Lecture Notes: Editing a Minibinder Against a Tail Fiber Assembly Protein

The target is the tail fiber assembly protein from Xenorhabdus szentirmaii; the sequence used may be one domain of it.

Target sequence: MKMKYYYYSPSKNVFYLFNNIDGVSLPADGIRVDETVYAKFAPEMTPKGKHLVAGPDGLPMWTDIPGPTPEQLQRQADYERKDLIRAVREHLEPLQDAAYLDVATEEEKAALTAWHRYRLALYRLDITMAPDIDWPQKPE

Starting binder, 78 residues: MKYRYVRFNPSGGSSNVIHVRDDAQLDEVLEVLQDLYLSEESKVRRLAEILGLSEERIREIMKNAPGGRVVIVVEAED

Modelled complex:
């Protein structure tokens, strides 16, 4: 792709590419760069084990990917918990219908209890203990 | 000019482009994409939630994008 205007935003750590800037709201901290700077740091040029950061001059540079911070580990755990909670809905909905209509088998009643206990355990997890989280066992 | 694109690969076609409606949504998208430690699967789920797109659509957009990073492309629609 060939654009006419290239800007780097150090605060967002991203390039903005424009074909026309007339009447366009430019990034507030954007630094205009030429195409050769963009070509050097374009997404497809990312070296293995490196990531893009804003250097001291506000221009892009490659640096080694650091190890995860406690905050990043906690965020990953929080997302995993949310995904597991969301997935429980599909297991619960038919069982809840059967129970509501008073036609649930004993097996369906047991499954309903098991999935409710699982979801409650997920809600109660202390994600601040990441990565040392005691994930509850999914029902069968 | 009132719209923004997030493009995973500058040389990619329209299948590598995500349209964001405003800066707040853009910030949410960038936070997910630039997270060094989320798995690809987690990124797909988060982006689908943020953008209101299917996970399959997000995977299609992200598939084979070199480097995995994005640029913001701003073009007039007309």
């Amino acid at each position: 792709m060939k654009m006419k205007y290239y800007y780097y935003s150090p605060s967002k750590n991203v390039f903005y590419l424009f074909n026309n800037i007339d009447g366009v709201s430019l990034p507030a901290d954007g630094i205009r760069v030429d195409e050769t700077v963009y070509a050097k740091f374009a997404p497809e040029m990312t070296p293995k084990g490196k990531h893009l950061v804003a250097g001291p001059d506000g221009l892009p540079m490659w640096t080694d990917i650091p190890g995860p911070t406690p905050e990043q580990l906690q965020r990953q755990a929080d997302y995993e918990r949310k995904d597991l909670i969301r997935a429980v809905r599909e297991h619960l909905e038919p069982l809840q219908d059967a129970a509501y209509l008073d036609v649930a088998t004993e097996e369906e009643k047991a499954a309903l209890t098991a999935w409710h206990r699982y979801r409650l355990a997920l809600y109660r997890l202390d994600i601040t203990m990441a990565p040392d989280i005691d994930w509850p066992q999914k029902p069968e | 000019m009132k719209y923004r694109y997030v493009r995973f690969n500058p040389s990619g076609g329209s299948s590598n482009v995500i349209h964001v409606r405003d800066d707040a949504q853009l910030d949410e998208v960038l936070e997910v994409l630039q997270d060094l430690y989320l798995s690809e699967e987690s990124k797909v789920r988060r982006l689908a939630e943020i953008l209101g797109l299917s996970e399959e659509r997000i995977r299609e957009i992200m598939k084979n994008a070199p480097g995995g990073r994005v640029v913001i492309v701003v073009e007039a629609e007309d």

Every structure, contact and binding outcome described here was computed, and none was measured in the laboratory.

1. The first mutant carried one edit, Asn64 to Tyr, in helix 3 of the binder. Affinity annotation, as predicted (Asn64 to Tyr): improvement over the reference, meaning the best design so far, which here was the starting sequence. The edited position did not account for this directly, since neither Asn64 nor Tyr64 made a lasting contact with the target. What changed lay further along the chain: the binder's Val73 now rested against the target's Met3, and the backbone of the binder's Ala76 formed a hydrogen bond to the target's Asn19. Whether the tyrosine brought about these contacts cannot be read from the model, so the gain is best left unexplained. Tyr64 was carried forward into the reference.

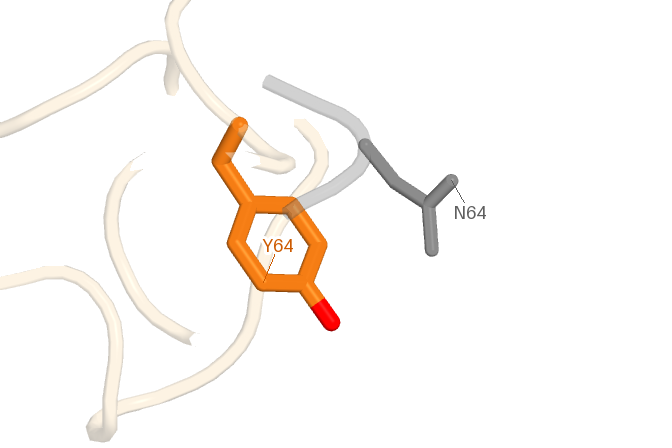
Close-up of Asn64 to Tyr, with the old side chain in gray, the new one in orange and the target in blue, the old binder being laid onto the new pose; no target residue is close enough to be drawn. Dashes in these pictures mark polar contacts in a single prediction; a bond that most other predictions lack is treated as absent in the text.

2. The next mutant combined two edits in the binder, Lys2 to Glu near the start of the chain and Gly67 to Asn in a loop. For binding to the target, the pair Lys2 to Glu and Gly67 to Asn was predicted to be beneficial. Lys2 had formed a hydrogen bond to the backbone of the target's Gly23 and lain against Gly23 and Val24; Glu2 gave all of that up. Gly67, which has no side chain, had made no contact of its own, whereas Asn67 formed a hydrogen bond to the backbone of the target's Pro43 and touched Thr46. Nearby, the binder's Pro66 met Pro43, and its Leu26 met Lys12. A polar side chain where there had been none may have helped, but the edits came together and the credit cannot be divided. Both entered the reference.

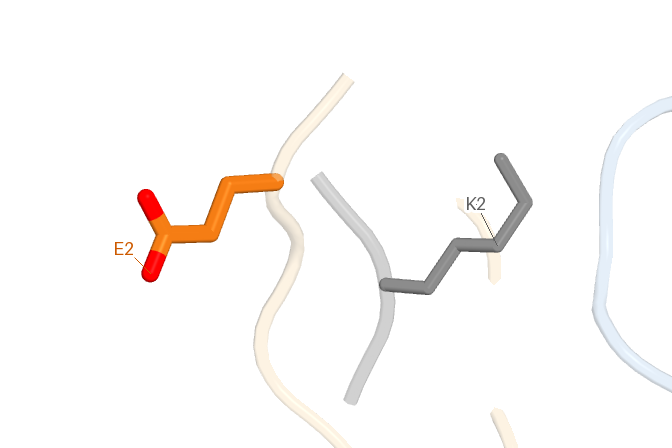
Close-up of Lys2 to Glu, the old binder laid onto the new pose; no target residue is close enough to be drawn.

3. This mutant had a single edit, Ile61 to Leu, in helix 3. Predicted affinity for the Ile61 to Leu variant stayed the same. Neither side chain reached the target, and the two are greasy isomers of equal size, so little difference at this position would be expected. Some contacts did shift elsewhere: the binder's Pro10 came to rest on the target's Glu44, while Pro66 left Pro43 and Asn67 lost its hydrogen bond to the Pro43 backbone. The prediction did not move with them. The reference kept Ile61.

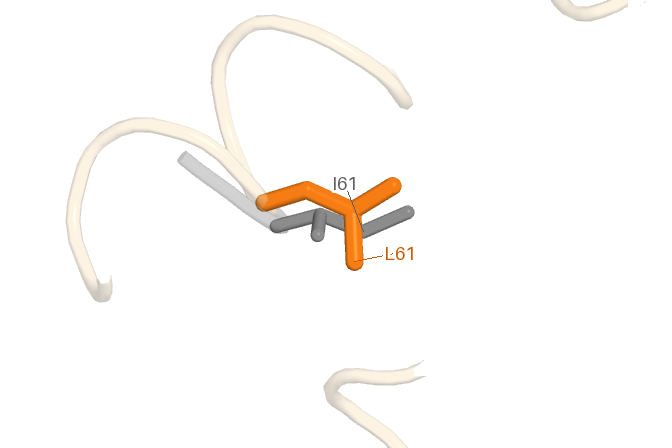
Close-up of Ile61 to Leu; no target residue is close enough to be drawn.

4. Two edits were made here, Ser42 to Thr in helix 2 and Ile72 to Val in strand 3. Once Ser42 to Thr and Ile72 to Val were introduced, the binder became, by prediction, neither a tighter nor a weaker binder. Thr42 settled against the target's Tyr79, which Ser42 had only grazed. Val72 kept everything Ile72 had: contact with the target's Val14 and Tyr16, and backbone-to-backbone hydrogen bonds with Phe15 and Leu17. Away from the edits, Leu26 lost its contact with Lys12, and Glu31 lost its salt bridge with the target's Arg75. The likely reason for the level result is that both replacements were conservative in size and character. The reference was unchanged.

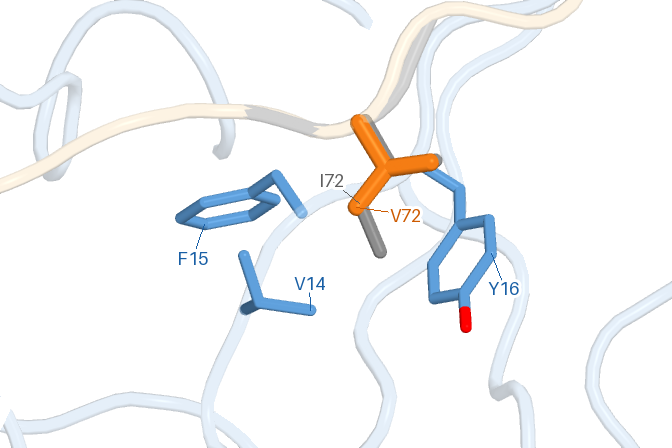
Close-up of Ile72 to Val, with the target's Val14, Phe15 and Tyr16 drawn.

5. The edit in this mutant was Leu36 to Asn, in the loop after helix 1. Affinity annotation, computed (Leu36 to Asn): no departure from the reference. Leu36 had made a greasy contact with the target's His51. Asn36 replaced it with a hydrogen bond to His51 and also touched Ile65. The neighboring Tyr37 lost its hydrogen bond to the Gly67 backbone and its contact with Gln72. A polar contact may simply have stood in for a nonpolar one, since histidine can accommodate either kind of partner. Leu36 stayed in the reference.

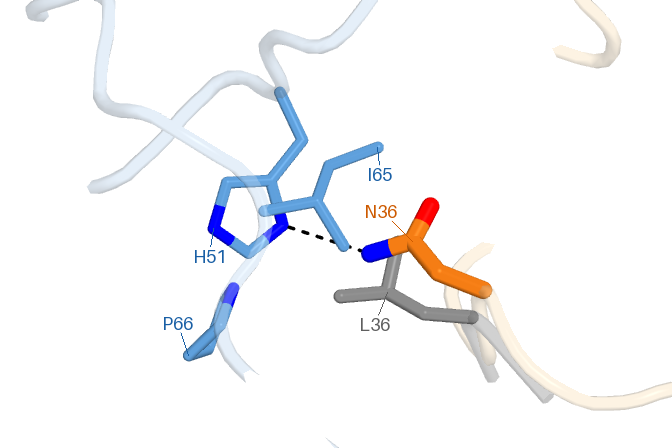
Close-up of Leu36 to Asn, with the target's His51, Ile65 and Pro66 drawn.

6. Here the edit was Glu56 to Asp, in helix 3. For binding to the target, Glu56 to Asp was predicted to be inconsequential. Neither residue made a contact with the target, and no contact changed elsewhere. The edit kept the negative charge and shortened the side chain by one carbon, at a place that appears to lie outside the interface. The reference kept Glu56.

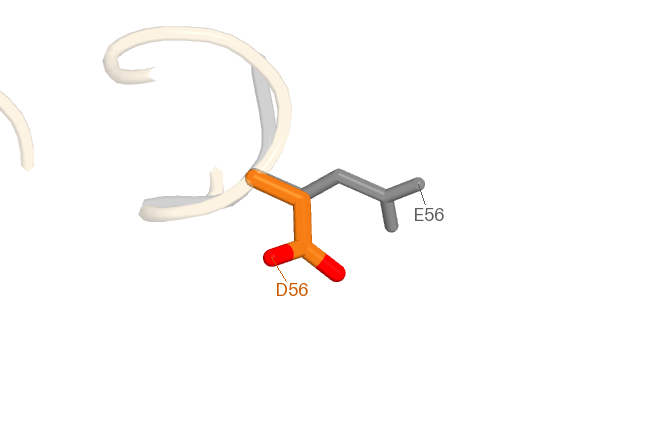
Close-up of Glu56 to Asp; no target residue is close enough to be drawn.

7. This mutant paired Leu36 to Asp, in the loop after helix 1, with Ala76 to Pro, in the loop near the end of the chain. Predicted affinity for the Leu36 to Asp, Ala76 to Pro variant stayed the same. Asp36 formed a hydrogen bond to the target's His51 and lay against both His51 and Ile65. Pro76 gave up the backbone hydrogen bond to Asn19 and leaned on Val24 instead. Val73 lost Met3, Val74 gained Tyr16, and the binder's Glu49 came near the target's Asp83, a pairing of like charges. Gains and losses may have offset each other, though the pair does not show what either edit would do alone. Neither was adopted.

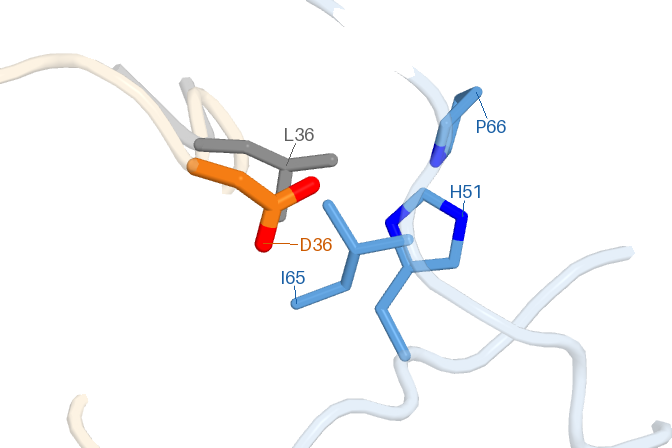
Close-up of Leu36 to Asp, with the target's His51, Ile65 and Pro66 drawn.

8. Two charge reversals made up this mutant: Arg46 to Glu in helix 2 and Glu75 to Arg in the loop near the end of the chain. Once Arg46 to Glu and Glu75 to Arg were introduced, the binder became, by prediction, a weaker binder. Arg46 had lain against the target's Tyr79 and formed a salt bridge with Asp83, although it also sat close to the like-charged Arg86. Glu46 kept none of these contacts. The binder's Glu75 had touched the target's Met3, and Arg75 in its place did not. Pro66 also lost Pro43 and Glu44. A negative side chain facing Asp83 would be expected to be repelled, which is a plausible part of the decline, but the two edits were not separated. The reference kept both original residues.

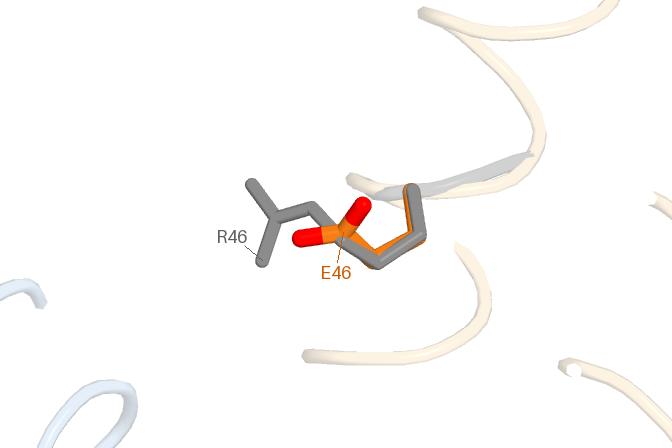
Close-up of Arg46 to Glu, the old binder laid onto the new pose; no target residue is close enough to be drawn.

9. Ile72 to Val, in strand 3, was now made on its own. Affinity annotation, as predicted (Ile72 to Val): no departure from the reference. Val72 again touched the target's Val14 and Tyr16, and its backbone still paired with Phe15 and Leu17. The only contact lost was the one between Leu26 and Lys12. Valine is one carbon smaller than isoleucine but just as greasy, which probably explains why the strand tolerated it. Ile72 remained in the reference.

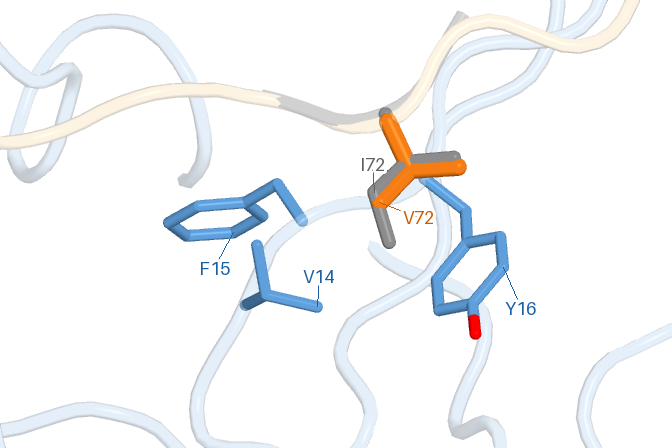
Close-up of Ile72 to Val as a single edit, with the target's Val14, Phe15 and Tyr16 drawn.

10. The edit was Tyr37 to Ala, in the loop between helices 1 and 2. For binding to the target, Tyr37 to Ala was predicted to be inconsequential. This is surprising given the contacts. Tyr37 had formed hydrogen bonds to the backbone of the target's Pro66 and Gly67, covered Gly67, Pro68, Gln72 and Gln76, and made a further hydrogen bond to Gln76 through its own backbone. Ala37 only brushed Gln72 and Arg75. Glu31 also lost its salt bridge with Arg75, and Asn67 its hydrogen bond to Pro43. The contacts do not explain why so large a loss left the prediction level. Tyr37 was retained.

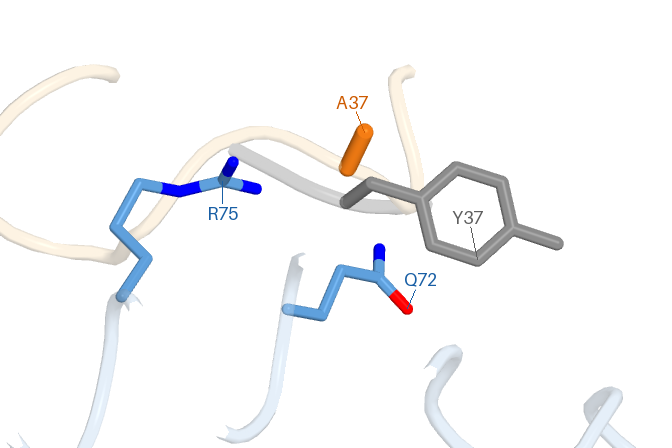
Close-up of Tyr37 to Ala, the old binder laid onto the new pose, with the target's Gln72 and Arg75 drawn.

11. This mutant joined Glu31 to Val, in helix 1, with Val74 to Ile, in strand 3. Predicted affinity for the Glu31 to Val, Val74 to Ile variant stayed the same. Glu31 had both touched the target's Arg75 and formed a salt bridge with it; Val31 kept the touch but, having no charge, lost the bridge. Ile74 preserved the contact with Phe18 and the backbone pairing with Leu17 and Asn19. One salt bridge at this spot may therefore be worth little in the prediction, with the caution that two edits were made at once. The reference did not change.

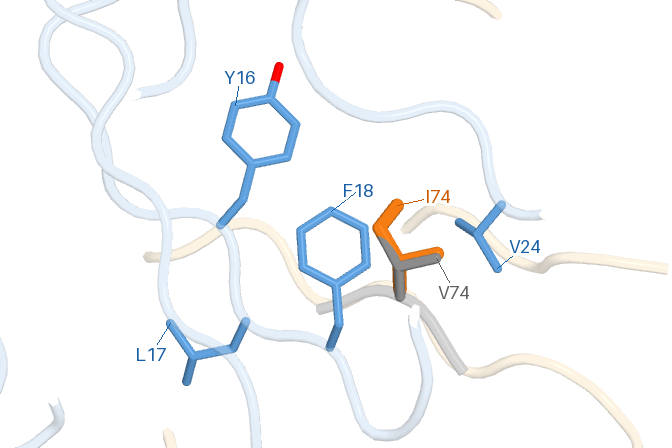
Close-up of Val74 to Ile, with the target's Tyr16, Leu17, Phe18 and Val24 drawn.

12. One edit was made, Arg45 to Ala, in helix 2. Once Arg45 to Ala was introduced, the binder became, by prediction, neither a tighter nor a weaker binder. Arg45 had formed a salt bridge with the target's Asp83, and Ala45 only grazed that residue. Arg46, also in reach of Asp83, was still present and may have kept the acid partnered. Arg45 stayed in the reference.

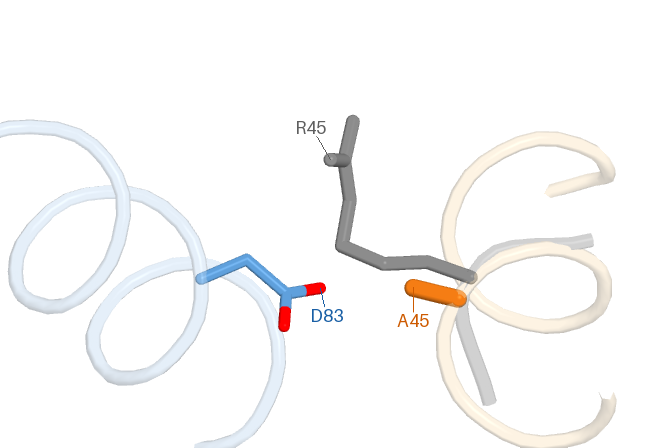
Close-up of Arg45 to Ala, with the target's Asp83 drawn.

13. Two edits came together, Tyr3 to Asn near the start of the chain and Arg46 to Ser in helix 2. Affinity annotation, computed (Tyr3 to Asn, Arg46 to Ser): no departure from the reference. Position 3 made no contact with the target before or after. Ser46 gave up the salt bridge with Asp83 but formed a hydrogen bond to Tyr79 and stayed against its ring. It also removed a positive charge from the neighborhood of the target's Arg86, which may have softened the loss. The reference kept Tyr3 and Arg46.

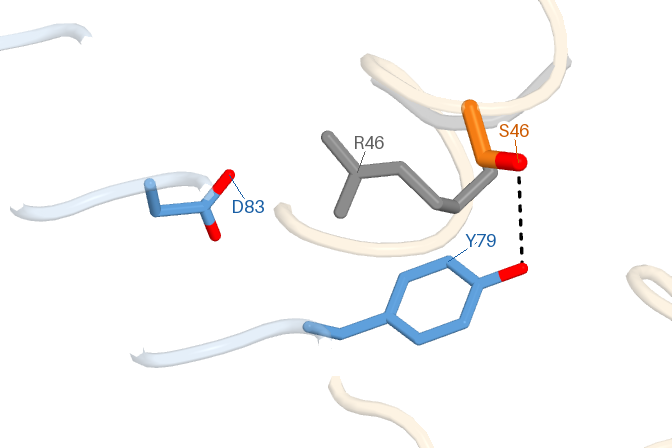
Close-up of Arg46 to Ser, with the target's Tyr79 and Asp83 drawn.

14. The edit was Asp78 to His, at the last residue of the binder. For binding to the target, Asp78 to His was predicted to be inconsequential. Both side chains came only marginally within reach of the target's Asn20, and the binder's Glu75 picked up a contact with Asn19. A position with so little contact probably has little influence. Asp78 remained.

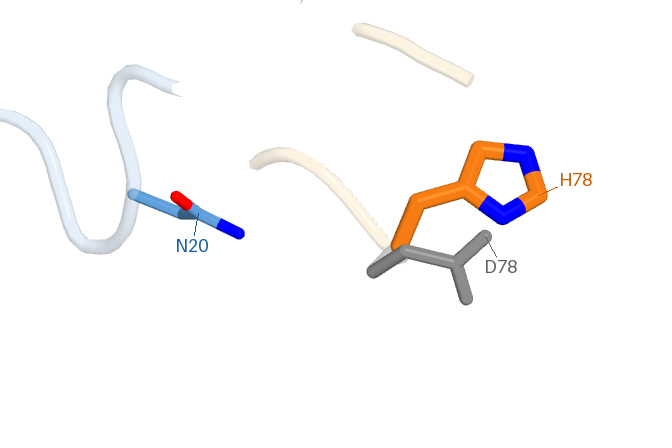
Close-up of Asp78 to His, with the target's Asn20 drawn.

15. This mutant combined Gln34 to Asn, in helix 1, with Val74 to Ile, in strand 3. Predicted affinity for the Gln34 to Asn, Val74 to Ile variant stayed the same. Gln34 had formed hydrogen bonds to the backbone of the target's Lys12 and Asn13. Asn34, one carbon shorter, kept only the one to Lys12. Ile74 still touched Phe18 and paired with Leu17, but its backbone link to Asn19 was gone. Enough of the polar contact may have survived to hold the prediction level. Neither edit was carried forward.

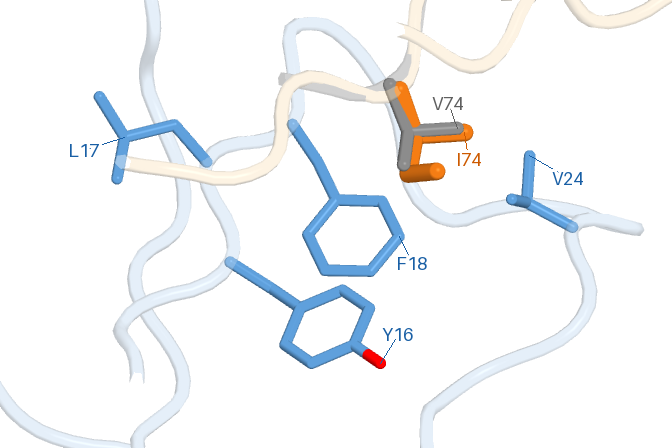
Close-up of Val74 to Ile, made alongside Gln34 to Asn, with the target's Tyr16, Leu17, Phe18 and Val24 drawn.

16. Tyr37 to Phe, in the loop between helices 1 and 2, was the only edit. Once Tyr37 to Phe was introduced, the binder became, by prediction, neither a tighter nor a weaker binder. Without the hydroxyl group, Phe37 lost the hydrogen bonds to the backbone of the target's Pro66 and Gly67. Its ring still covered Gly67, Pro68, Gln72 and Gln76, added Ile65, and left the backbone hydrogen bond to Gln76 in place. The retained aromatic surface may have compensated for the lost polar contacts. The reference kept Tyr37.

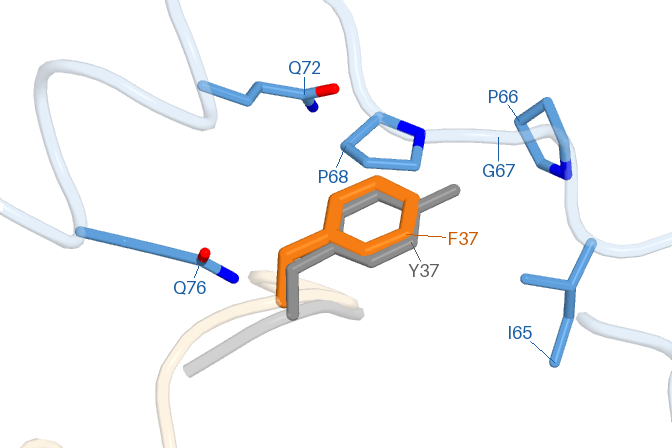
Close-up of Tyr37 to Phe, with the target's Ile65, Pro66, Gly67, Pro68, Gln72 and Gln76 drawn.

17. The edit was Gln34 to His, in helix 1. Affinity annotation, as predicted (Gln34 to His): no departure from the reference. His34 lost both of glutamine's hydrogen bonds, to the backbone of the target's Lys12 and Asn13, and instead rested against Asn13. These hydrogen bonds are therefore probably not decisive in the model. Gln34 stayed.

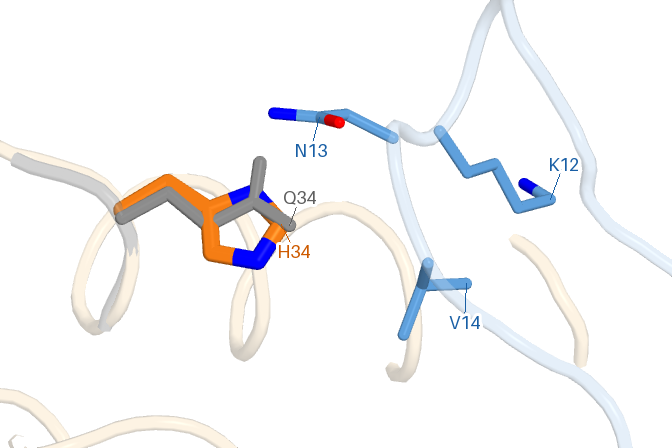
Close-up of Gln34 to His, with the target's Lys12, Asn13 and Val14 drawn.

18. Here Val74 to Asp placed a charge in strand 3. For binding to the target, Val74 to Asp was predicted to be inconsequential. Asp74 still touched the target's Phe18, but its backbone no longer paired with Leu17 and Asn19. Its side chain formed hydrogen bonds to the backbone of Asn19 and Asn20 instead. Val73 and Glu75 both lost Met3, and Ala76 lost its link to Asn19. The new polar contacts may have paid for the lost pairing. Val74 was kept.

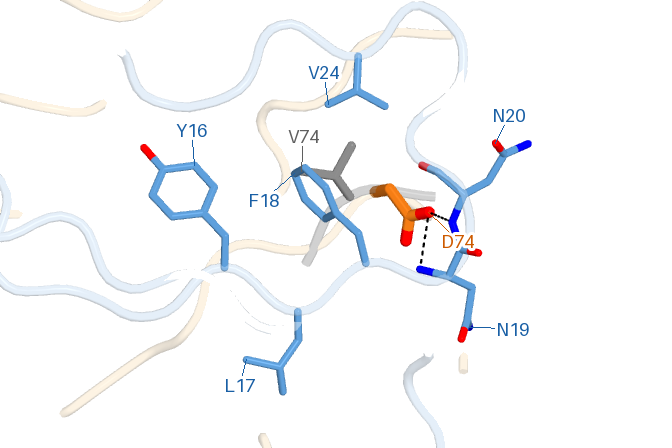
Close-up of Val74 to Asp, with the target's Tyr16, Leu17, Phe18, Asn19, Asn20 and Val24 drawn.

19. This mutant carried Arg69 to Val, in the loop before strand 3, together with Asp78 to His at the end of the chain. Predicted affinity for the Arg69 to Val, Asp78 to His variant went down. Arg69 had formed hydrogen bonds to the backbone of the target's Phe41 and Ala42 and to Thr46, and had lain along Pro43 and Leu52. Val69 kept only a faint touch on Pro43. Asn67 lost its hydrogen bond to Pro43 as well, and Glu31 its salt bridge with Arg75. Since Asp78 to His alone had been level, the decline most likely came from Arg69 to Val: valine is too short and nonpolar to replace those hydrogen bonds. The reference kept Arg69 and Asp78.

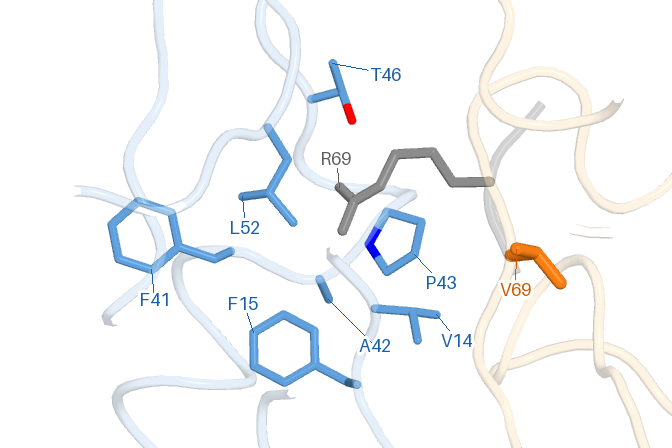
Close-up of Arg69 to Val, with the target's Val14, Phe15, Phe41, Ala42, Pro43, Thr46 and Leu52 drawn.

The best design overall was the mutant from the second trial, which carried Lys2 to Glu, Asn64 to Tyr and Gly67 to Asn and was predicted to bind better than the start.

Final binder sequence: MEYRYVRFNPSGGSSNVIHVRDDAQLDEVLEVLQDLYLSEESKVRRLAEILGLSEERIREIMKYAPNGRVVIVVEAED

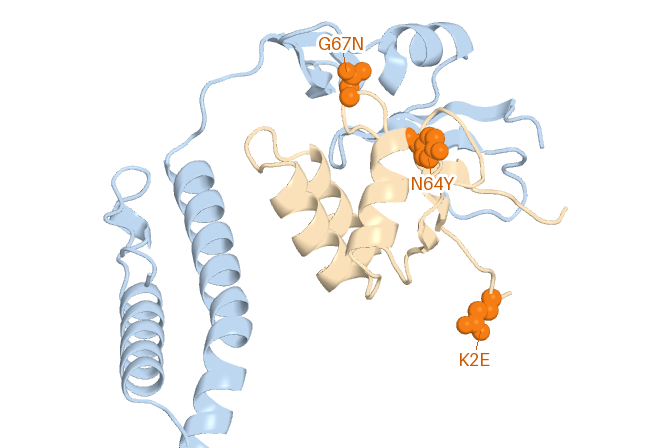
The whole final complex, with the target in pale blue, the binder in pale orange, and the side chains that differ from the start shown as orange spheres.

What does this target want from a binder, as far as the predictions go? The clearest demand was at position 69, where they favored a long, polar, positively charged arginine that can reach the backbone of the target's Phe41 and Ala42. A short greasy residue there is best avoided. At position 67, asparagine was favored over glycine, though only in company with Lys2 to Glu. Tyrosine at 64 was favored on its own, for reasons the contacts do not reveal.

Near the target's Asp83, the predictions favored avoiding a negative side chain at position 46, with the reservation that Arg46 to Glu was tried only alongside Glu75 to Arg. Arginine was not strictly required: serine at 46, paired with another edit, and alanine at 45 both held level. The two arginines were never removed together.

Strand 3 lines up with the target's strand from Phe15 to Asn19. Position 72 suited a branched, greasy side chain, isoleucine or valine alike. Position 74 accepted valine, isoleucine or even aspartate. Positions 34, 36 and 37 touched the target extensively yet tolerated every replacement tried, so a rich set of contacts did not by itself mark a sensitive position. The salt bridges from Asp27 to the target's Lys12 and from Glu49 to its Arg86 fit the charges well, but neither residue was ever edited, so their worth remains open.